Reading a minibinder's interface with a DUF1540 protein

One glutamate stands out at this site: it sits on a strand of the target, with aromatic side chains from both helices of the starting binder gathered around it. The target is a DUF1540 domain-containing protein from Bacillota, possibly just one domain of it, and the binder has 81 residues. All structures and binding outcomes here come from computation, not measurement.

Target sequence: MTKLNCCVESCAFNKSECCCLNNIEVGGHKAEAPTNTCCQSFEEKSEAFTNDAMEPEMHLEVACEAKNCVYNSQGMCDAEHIDIAGISASAIGETLCATFHCE

Starting binder: SMVKMLKEVKYMLWKPYFEQNKKYQKELKYLRRLAKNGVDKKMVKMMMKEVMQQMKKDKKIYKEQMMVLRKMIKAEIKKQQ

Here is the predicted structure of the unmutated complex.
């Protein structure tokens, strides 16, 4: 499992800069930079949903399409820590994996 | 090799866990849409809480399985060095 920090407070699953999901998907099949990646699990927060019953955990499983990332192992992320960015994101494309690195 | 076999077992545990959690996410998305459209918000909130509780139970079992497997992989890699 990977330790996640997520600053995307506009996401329905964000709680205390952690994620309440068990898994996320990172897009960016041909990414060359972090800005070419995204969190495909992002959903915009709405007034009809609260995550009060959800307990944020620091660790989760990350699937990743960016096979050229140094941390990608068979579509699974093996990084010990990743950062998801996109403050005030209103769509998936406004999010990114800030930890992405390719050689 | 033993390391390759253990990594294949890791994927075999990871994939069903990942697919089941995708189903939970789809269910939460549907429930969130019902609440946004004015369907009984209290009942929808209770249903979402039940999904989240099942996700927590599944995660606990998976974490225990992965902890054992990770230790086995680390030990096997060290033996081959």
């Amino acid at each position: 499992m990977t330790k996640l920090n997520c600053c995307v407070e506009s996401c329905a699953f964000n709680k205390s800069e952690c994620c309440c999901l068990n898994n996320i998907e990172v897009g960016g099949h041909k990414a060359e930079a972090p800005t070419n990646t995204c969190c495909q699990s992002f959903e915009e927060k709405s007034e009809a949903f609260t995550n009060d019953a959800m307990e944020p955990e620091m660790h989760l499983e990350v699937a990743c399409e960016a096979k050229n990332c140094v941390y990608n192992s068979q579509g699974m992320c093996d990084a010990e820590h990743i950062d998801i960015a996109g403050i005030s994101a209103s769509a998936i494309g406004e999010t990114l994996c800030a930890t992405f690195h390719c050689e | 090799s033993m390391v390759k076999m253990l990594k294949e077992v890791k994927y075999m545990l990871w994939k069903p866990y990942f697919e089941q959690n995708k189903k939970y996410q789809k269910e939460l998305k549907y429930l969130r849409r019902l609440a946004k459209n004015g369907v009984d918000k209290k009942m929808v909130k209770m249903m979402m809480k039940e999904v989240m509780q099942q996700m927590k139970k599944d995660k606990k079992i998976y974490k225990e399985q992965m902890m054992v497997l990770r230790k086995m992989i680390k030990a096997e890699i060290k033996k081959q060095q």

That glutamate is the target's Glu61. Each mutant is built on the best design so far and compared with it.

The first mutant pairs Arg32 to Lys, on helix 1, with Arg70 to Lys, on helix 2, and its predicted bond with the target is about as strong as the starting design's. Lysine keeps the salt bridge to the target's Glu43, the backbone hydrogen bond to Glu44 and the contact with Phe49, so it seems to do arginine's job. Position 70 stays clear of the target, and neither edit is kept.

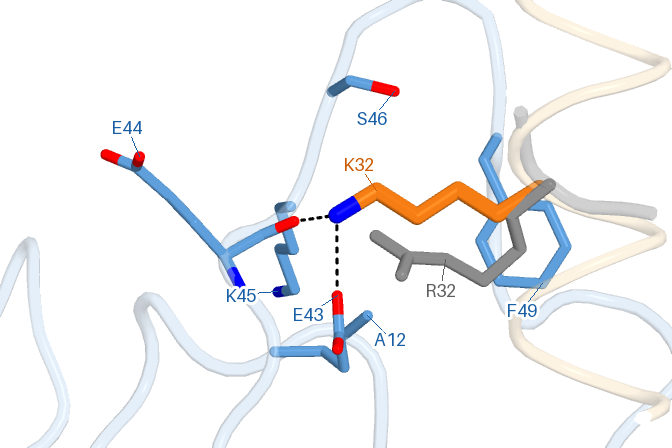
Arg32 to Lys near the target's Glu43, Glu44 and Phe49, with the old side chain gray, the new one orange and target residues blue. In every panel, a dashed line is a polar contact in that particular model; only those that persist from model to model count as bonds in the text.

Tyr62 to Ile, on helix 2, greatly weakens predicted affinity and is dropped. The tyrosine lies against the target's Met1 and Glu61 and hydrogen-bonds to the glutamate. Isoleucine has neither the reach nor the hydroxyl, a plausible cause, though the mutant yields no reliable bound structure to check.

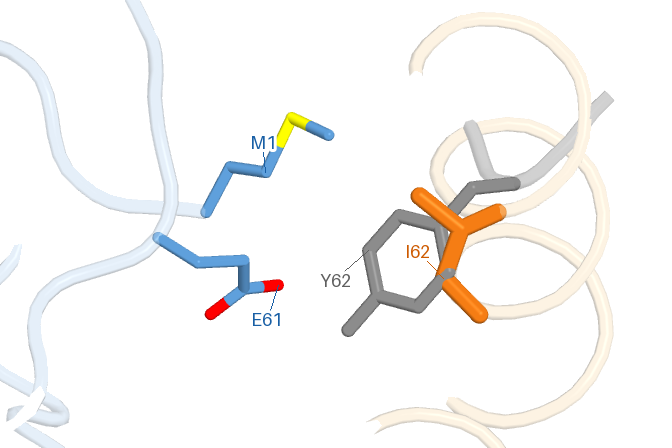
Tyr62 to Ile, laid onto the earlier design's pose, with the target's Met1 and Glu61.

With Phe18 to Met on helix 1 and Met48 to Ile on helix 2, the binder is predicted to be tighter. Met18 still meets the target's Asn23 and Ala63 but trades Ile24 and Glu25 for Glu61. Ile48 keeps the target's Phe49 and adds Ala53 and Met54, while the binder's Leu28 picks up Phe13. A closer nonpolar fit may explain the gain, but neither edit is tested alone. Both are carried forward.

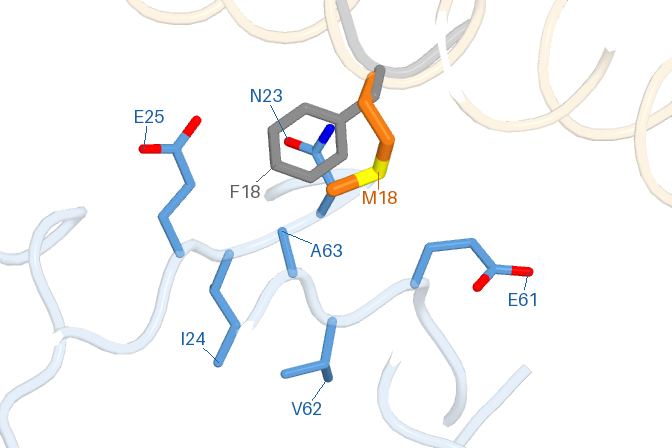
Phe18 to Met among the target's Asn23, Ile24, Glu25, Glu61 and Ala63.

Arg32 to Ile makes for a better binder in the model and joins the best design so far. The salt bridge to the target's Glu43 and the hydrogen bond to Glu44 go, and isoleucine settles among Ala12, Phe13, Glu43, Phe49 and Met54. The binder's Gln25 and Lys29 also gain hydrogen bonds, to the target's Ser41 and Gln40. Since lysine made no difference here earlier, this largely greasy patch probably prefers a compact hydrophobe to a long, charged side chain.

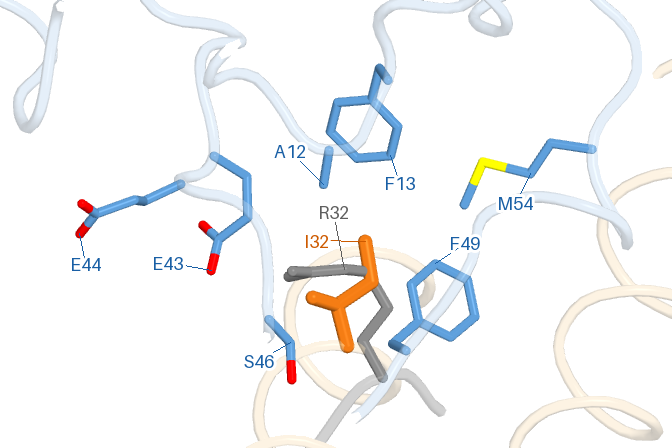
Arg32 to Ile with the target's Ala12, Phe13, Glu43, Phe49 and Met54.

In the Tyr11 to Arg mutant, computed binding is about as strong as in the best design so far. On helix 1, the tyrosine touches the target's Gln74 and Met76; arginine lets go of Met76 and hydrogen-bonds to Gln74. The exchange looks even, and Tyr11 stays.

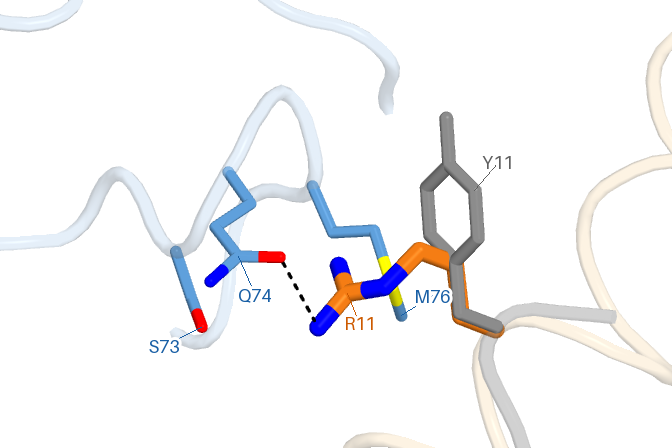
Tyr11 to Arg beside the target's Gln74 and Met76.

Asn21 to Gly, on helix 1, leaves predicted affinity as it is and is not adopted. The hydrogen bond to the target's Asn22 disappears, and glycine only grazes Asn23. That bond may be worth little because water can satisfy the same groups.

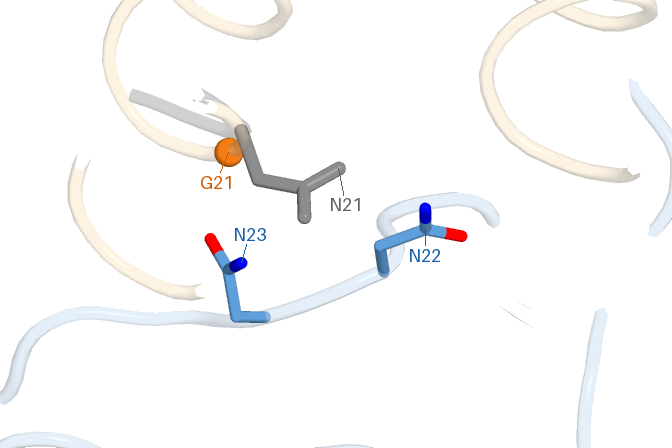
Asn21 to Gly beside the target's Asn22 and Asn23.

With Lys22 to Arg, also on helix 1, the model puts the binder on par with the best design so far. Either positive side chain forms a salt bridge with the target's Glu25, so little changes and Lys22 remains.

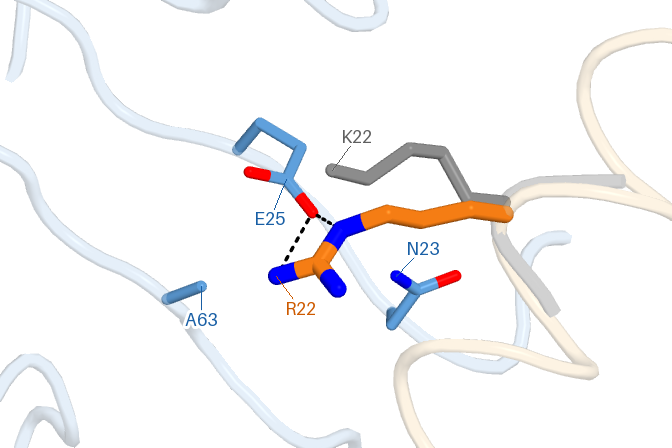
Lys22 to Arg with the target's Glu25.

Tyr17 to Phe on helix 1 plus Met52 to Lys on helix 2 makes for an essentially unchanged binder in the prediction. The ring at 17 meets the target's Asn22 and Glu61 with or without its hydroxyl. Lys52 gives up nonpolar contact with the target's Cys20 and Met54 for backbone hydrogen bonds to Cys20 and Glu55 and a salt bridge to Glu57. These may only repay the lost packing, and neither edit is kept.

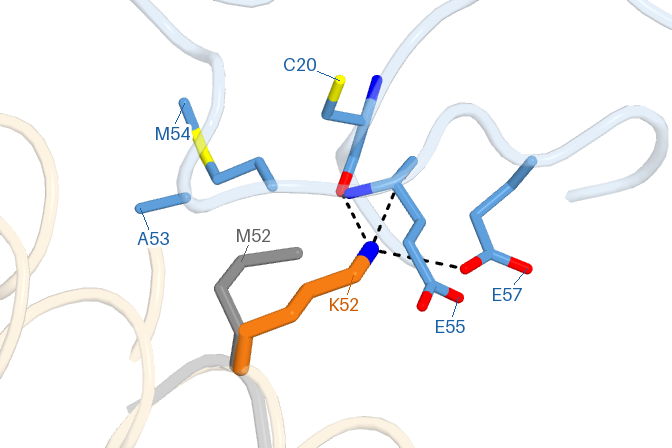
Met52 to Lys near the target's Cys20, Met54, Glu55 and Glu57.

In the Tyr11 to Thr mutant, the modelled bond is again about as strong, and the edit is set aside. Threonine falls short of the target's Gln74 and Met76, and the binder's Trp14 loses touch with Gly75. Together with the arginine result, this suggests position 11 contributes little.

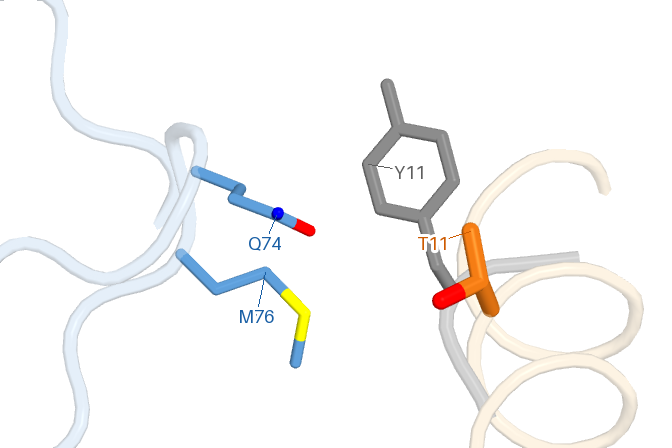
Tyr11 to Thr with the target's Gln74 and Met76.

Lys49 to Ile with Lys63 to Trp, both on helix 2, leaves expected affinity about the same. Ile49 touches the target's Ala53 just as lysine does, and Trp63 keeps Met1 while adding His59. The extra surface brings no evident benefit, so both lysines stay.

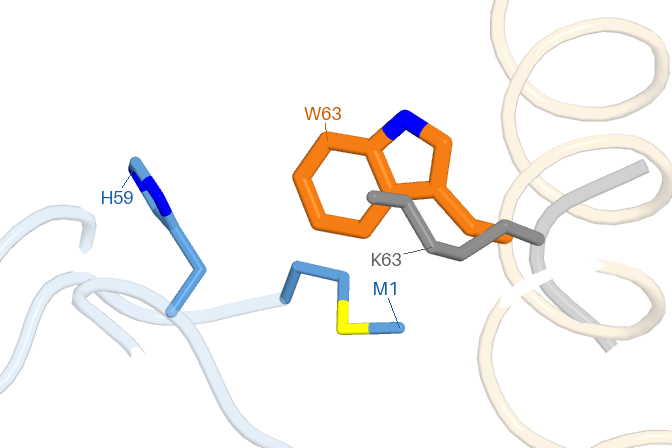
Lys63 to Trp beside the target's Met1 and His59.

With Met55 to Trp, on helix 2, the binder is predicted to be looser, and the edit is discarded. Tryptophan still rests against the target's Leu21 and Asn22, but the backbone hydrogen bond to Asn22 is gone. The binder's Asn21 also loses Asn22 and its Met52 loses Cys20, although Lys59 gains a hydrogen bond to Asn22. The rigid ring probably crowds a spot that flexible methionine fits.

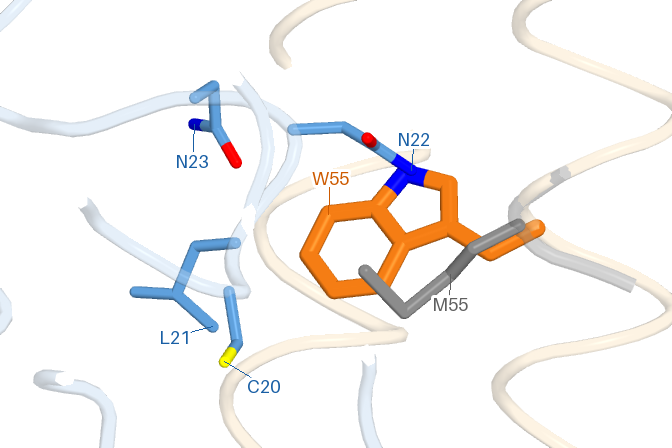
Met55 to Trp against the target's Leu21 and Asn22.

Lys22 to Tyr together with Lys56 to Asn, on helix 2, makes for a comparable binder in the model and is not kept. Tyrosine touches the target's Glu25 without a salt bridge, and position 56 loses only a glancing contact with Glu55. The charge at 22 appears dispensable.

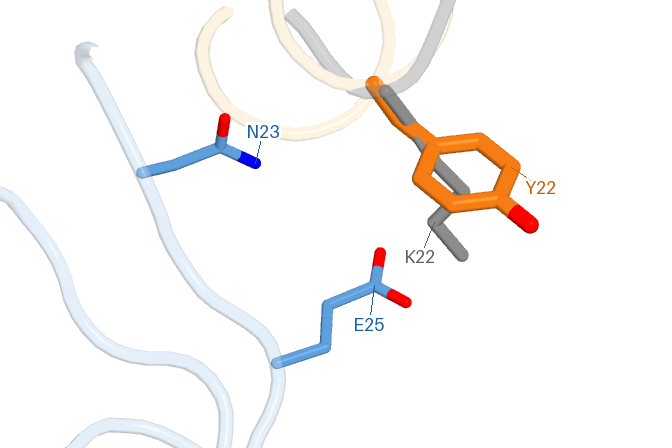
Lys22 to Tyr beside the target's Glu25.

In the mutant combining Trp14 to Tyr on helix 1 and Lys41 to Tyr on helix 2, predicted binding matches the best design so far. Tyr14 keeps the target's Glu61 and Met76 but loses Ala63, Gly75 and tryptophan's hydrogen bond to Glu61. Tyr41 moves from the target's Ala48 to Phe49 and hydrogen-bonds to Thr50 and Asp52. A gain could be masking a loss, and neither edit goes forward.

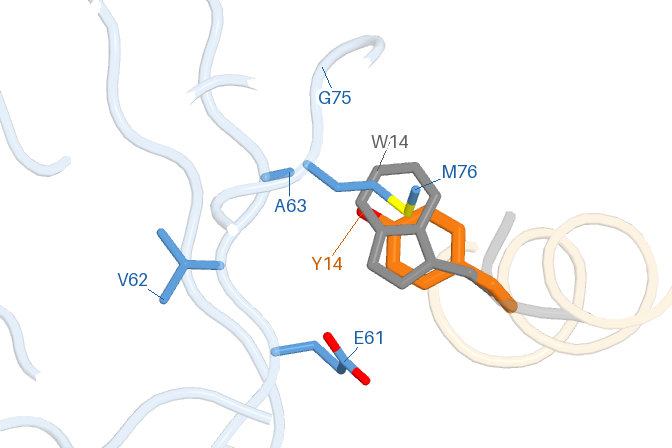
Trp14 to Tyr among the target's Glu61, Ala63, Gly75 and Met76.

Trp14 to Phe with Arg33 to Lys, both on helix 1, weakens predicted affinity and is dropped. Phenylalanine cannot hydrogen-bond to the target's Glu61 and no longer reaches Gly75, and the binder's Met18 slips off Glu61 too. Lys33 loses arginine's salt bridge to the target's Glu43. Either edit could be responsible.

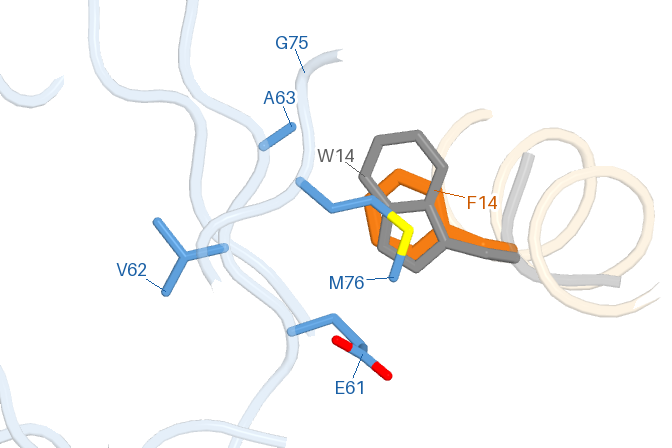
Trp14 to Phe with the target's Glu61, Ala63, Gly75 and Met76.

With Lys29 to Leu on helix 1 and Lys59 to Glu on helix 2, the computed binding is looser, so both lysines remain. Leu29 keeps the target's Phe13 and Glu43 but loses backbone hydrogen bonds to Gln40 and Phe42. Lys59 forms a salt bridge with the target's Glu57 and hydrogen-bonds to the backbone of His59; glutamate loses both and puts a negative charge beside Glu57. Repulsion is a reasonable suspect, though the edits are not separated.

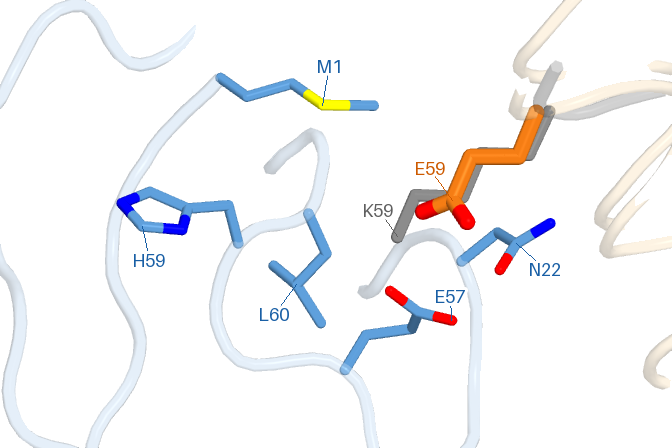
Lys59 to Glu near the target's Met1, Asn22, Glu57 and His59.

Lys36 to Gln, on helix 1, makes for an unchanged binder in the prediction and is not adopted. Lysine touches the target's Ser46; glutamine hydrogen-bonds to that residue's backbone and also reaches the target's Lys45 and Phe49. Meanwhile the binder's Lys29, Ile32 and Arg33 shed contacts, which may cancel the gain.

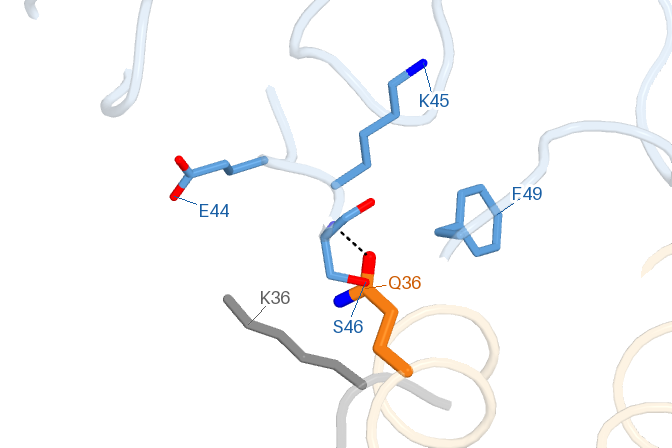
Lys36 to Gln with the target's Lys45, Ser46 and Phe49.

In the Lys29 to Ser and Lys49 to Val mutant, the modelled bond is about as strong as before, and neither edit is kept. Serine replaces lysine's contacts with the target's Phe13 and Gln40 through Glu43 with a hydrogen bond to Glu43, while the binder's Gln25 picks up Phe13. Val49 only brushes the target's Ala53. Lys29 thus looks replaceable, which points toward position 59 in the earlier leucine and glutamate pair without proving it.

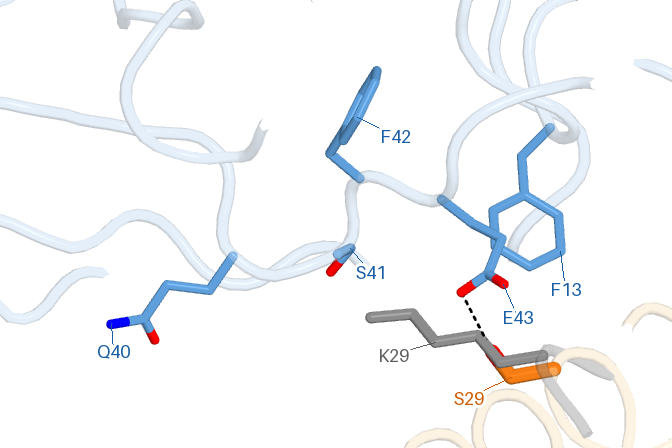
Lys29 to Ser near the target's Phe13, Gln40, Ser41, Phe42 and Glu43.

Tyr17 to Phe, now with Lys41 to Ile, leaves predicted affinity about level and is set aside. Phe17 again keeps the target's Asn22 and Glu61, while Ile41 makes only faint contact with Ala48. The hydroxyl at 17 seems optional.

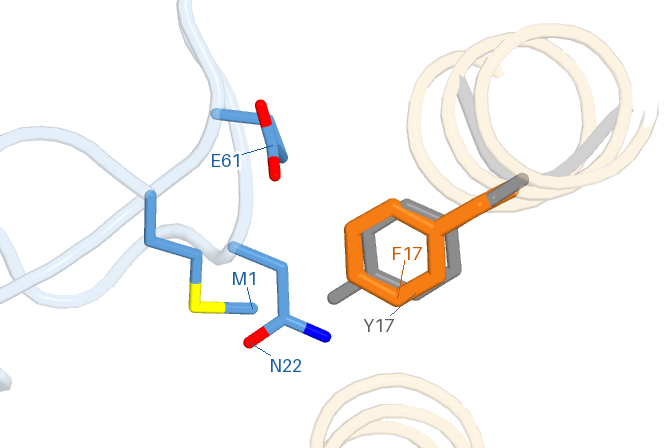
Tyr17 to Phe beside the target's Asn22 and Glu61.

With Tyr11 to Phe and Ala35 to Gly, both on helix 1, the binder is expected to be on par with the best design so far, which stays as it is. Phe11 retains the target's Gln74 and Met76, and glycine gives up only alanine's slight touch on Ala48 and Phe49. Both positions seem peripheral.

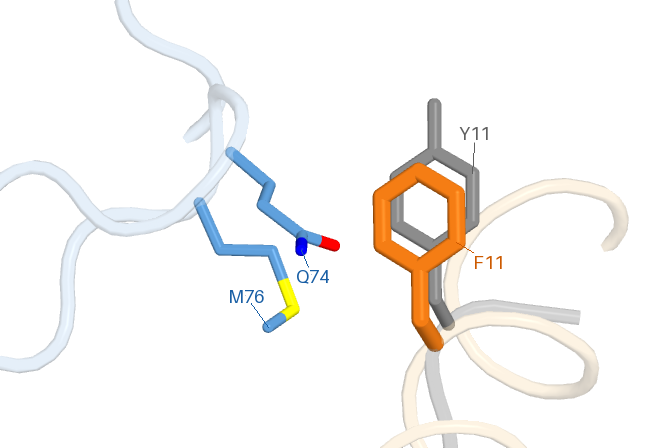
Tyr11 to Phe with the target's Gln74 and Met76.

The overall best design carries Phe18 to Met, Arg32 to Ile and Met48 to Ile. It is predicted to bind far better than the starting design, with a confidently modelled interface.

Final binder: SMVKMLKEVKYMLWKPYMEQNKKYQKELKYLIRLAKNGVDKKMVKMMIKEVMQQMKKDKKIYKEQMMVLRKMIKAEIKKQQ

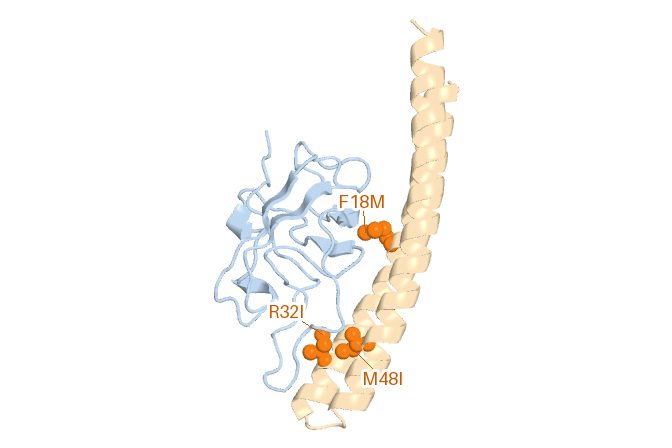
The final complex, with the target pale blue, the binder pale orange and the side chains that differ from the start as orange spheres.

For this target, the predictions favor compact hydrophobes on the patch around its Phe13, Phe49 and Met54: isoleucine at binder position 32, and isoleucine at 48, supported only together with Met18. Around the target's Glu61 they favor keeping Tyr62 and, less certainly, Trp14, both aromatic hydrogen-bond donors. They also favor flexible Met55 against the target's Leu21 and Asn22, and probably positive Lys59 near its Glu57. Binder positions 11, 21, 22, 36 and 49 tolerate the substitutions tried, and extra contacts alone do not ensure a predicted gain. The changes to avoid are isoleucine at 62, a bulky ring at 55, Phe14 combined with Lys33, and probably a negative charge at 59.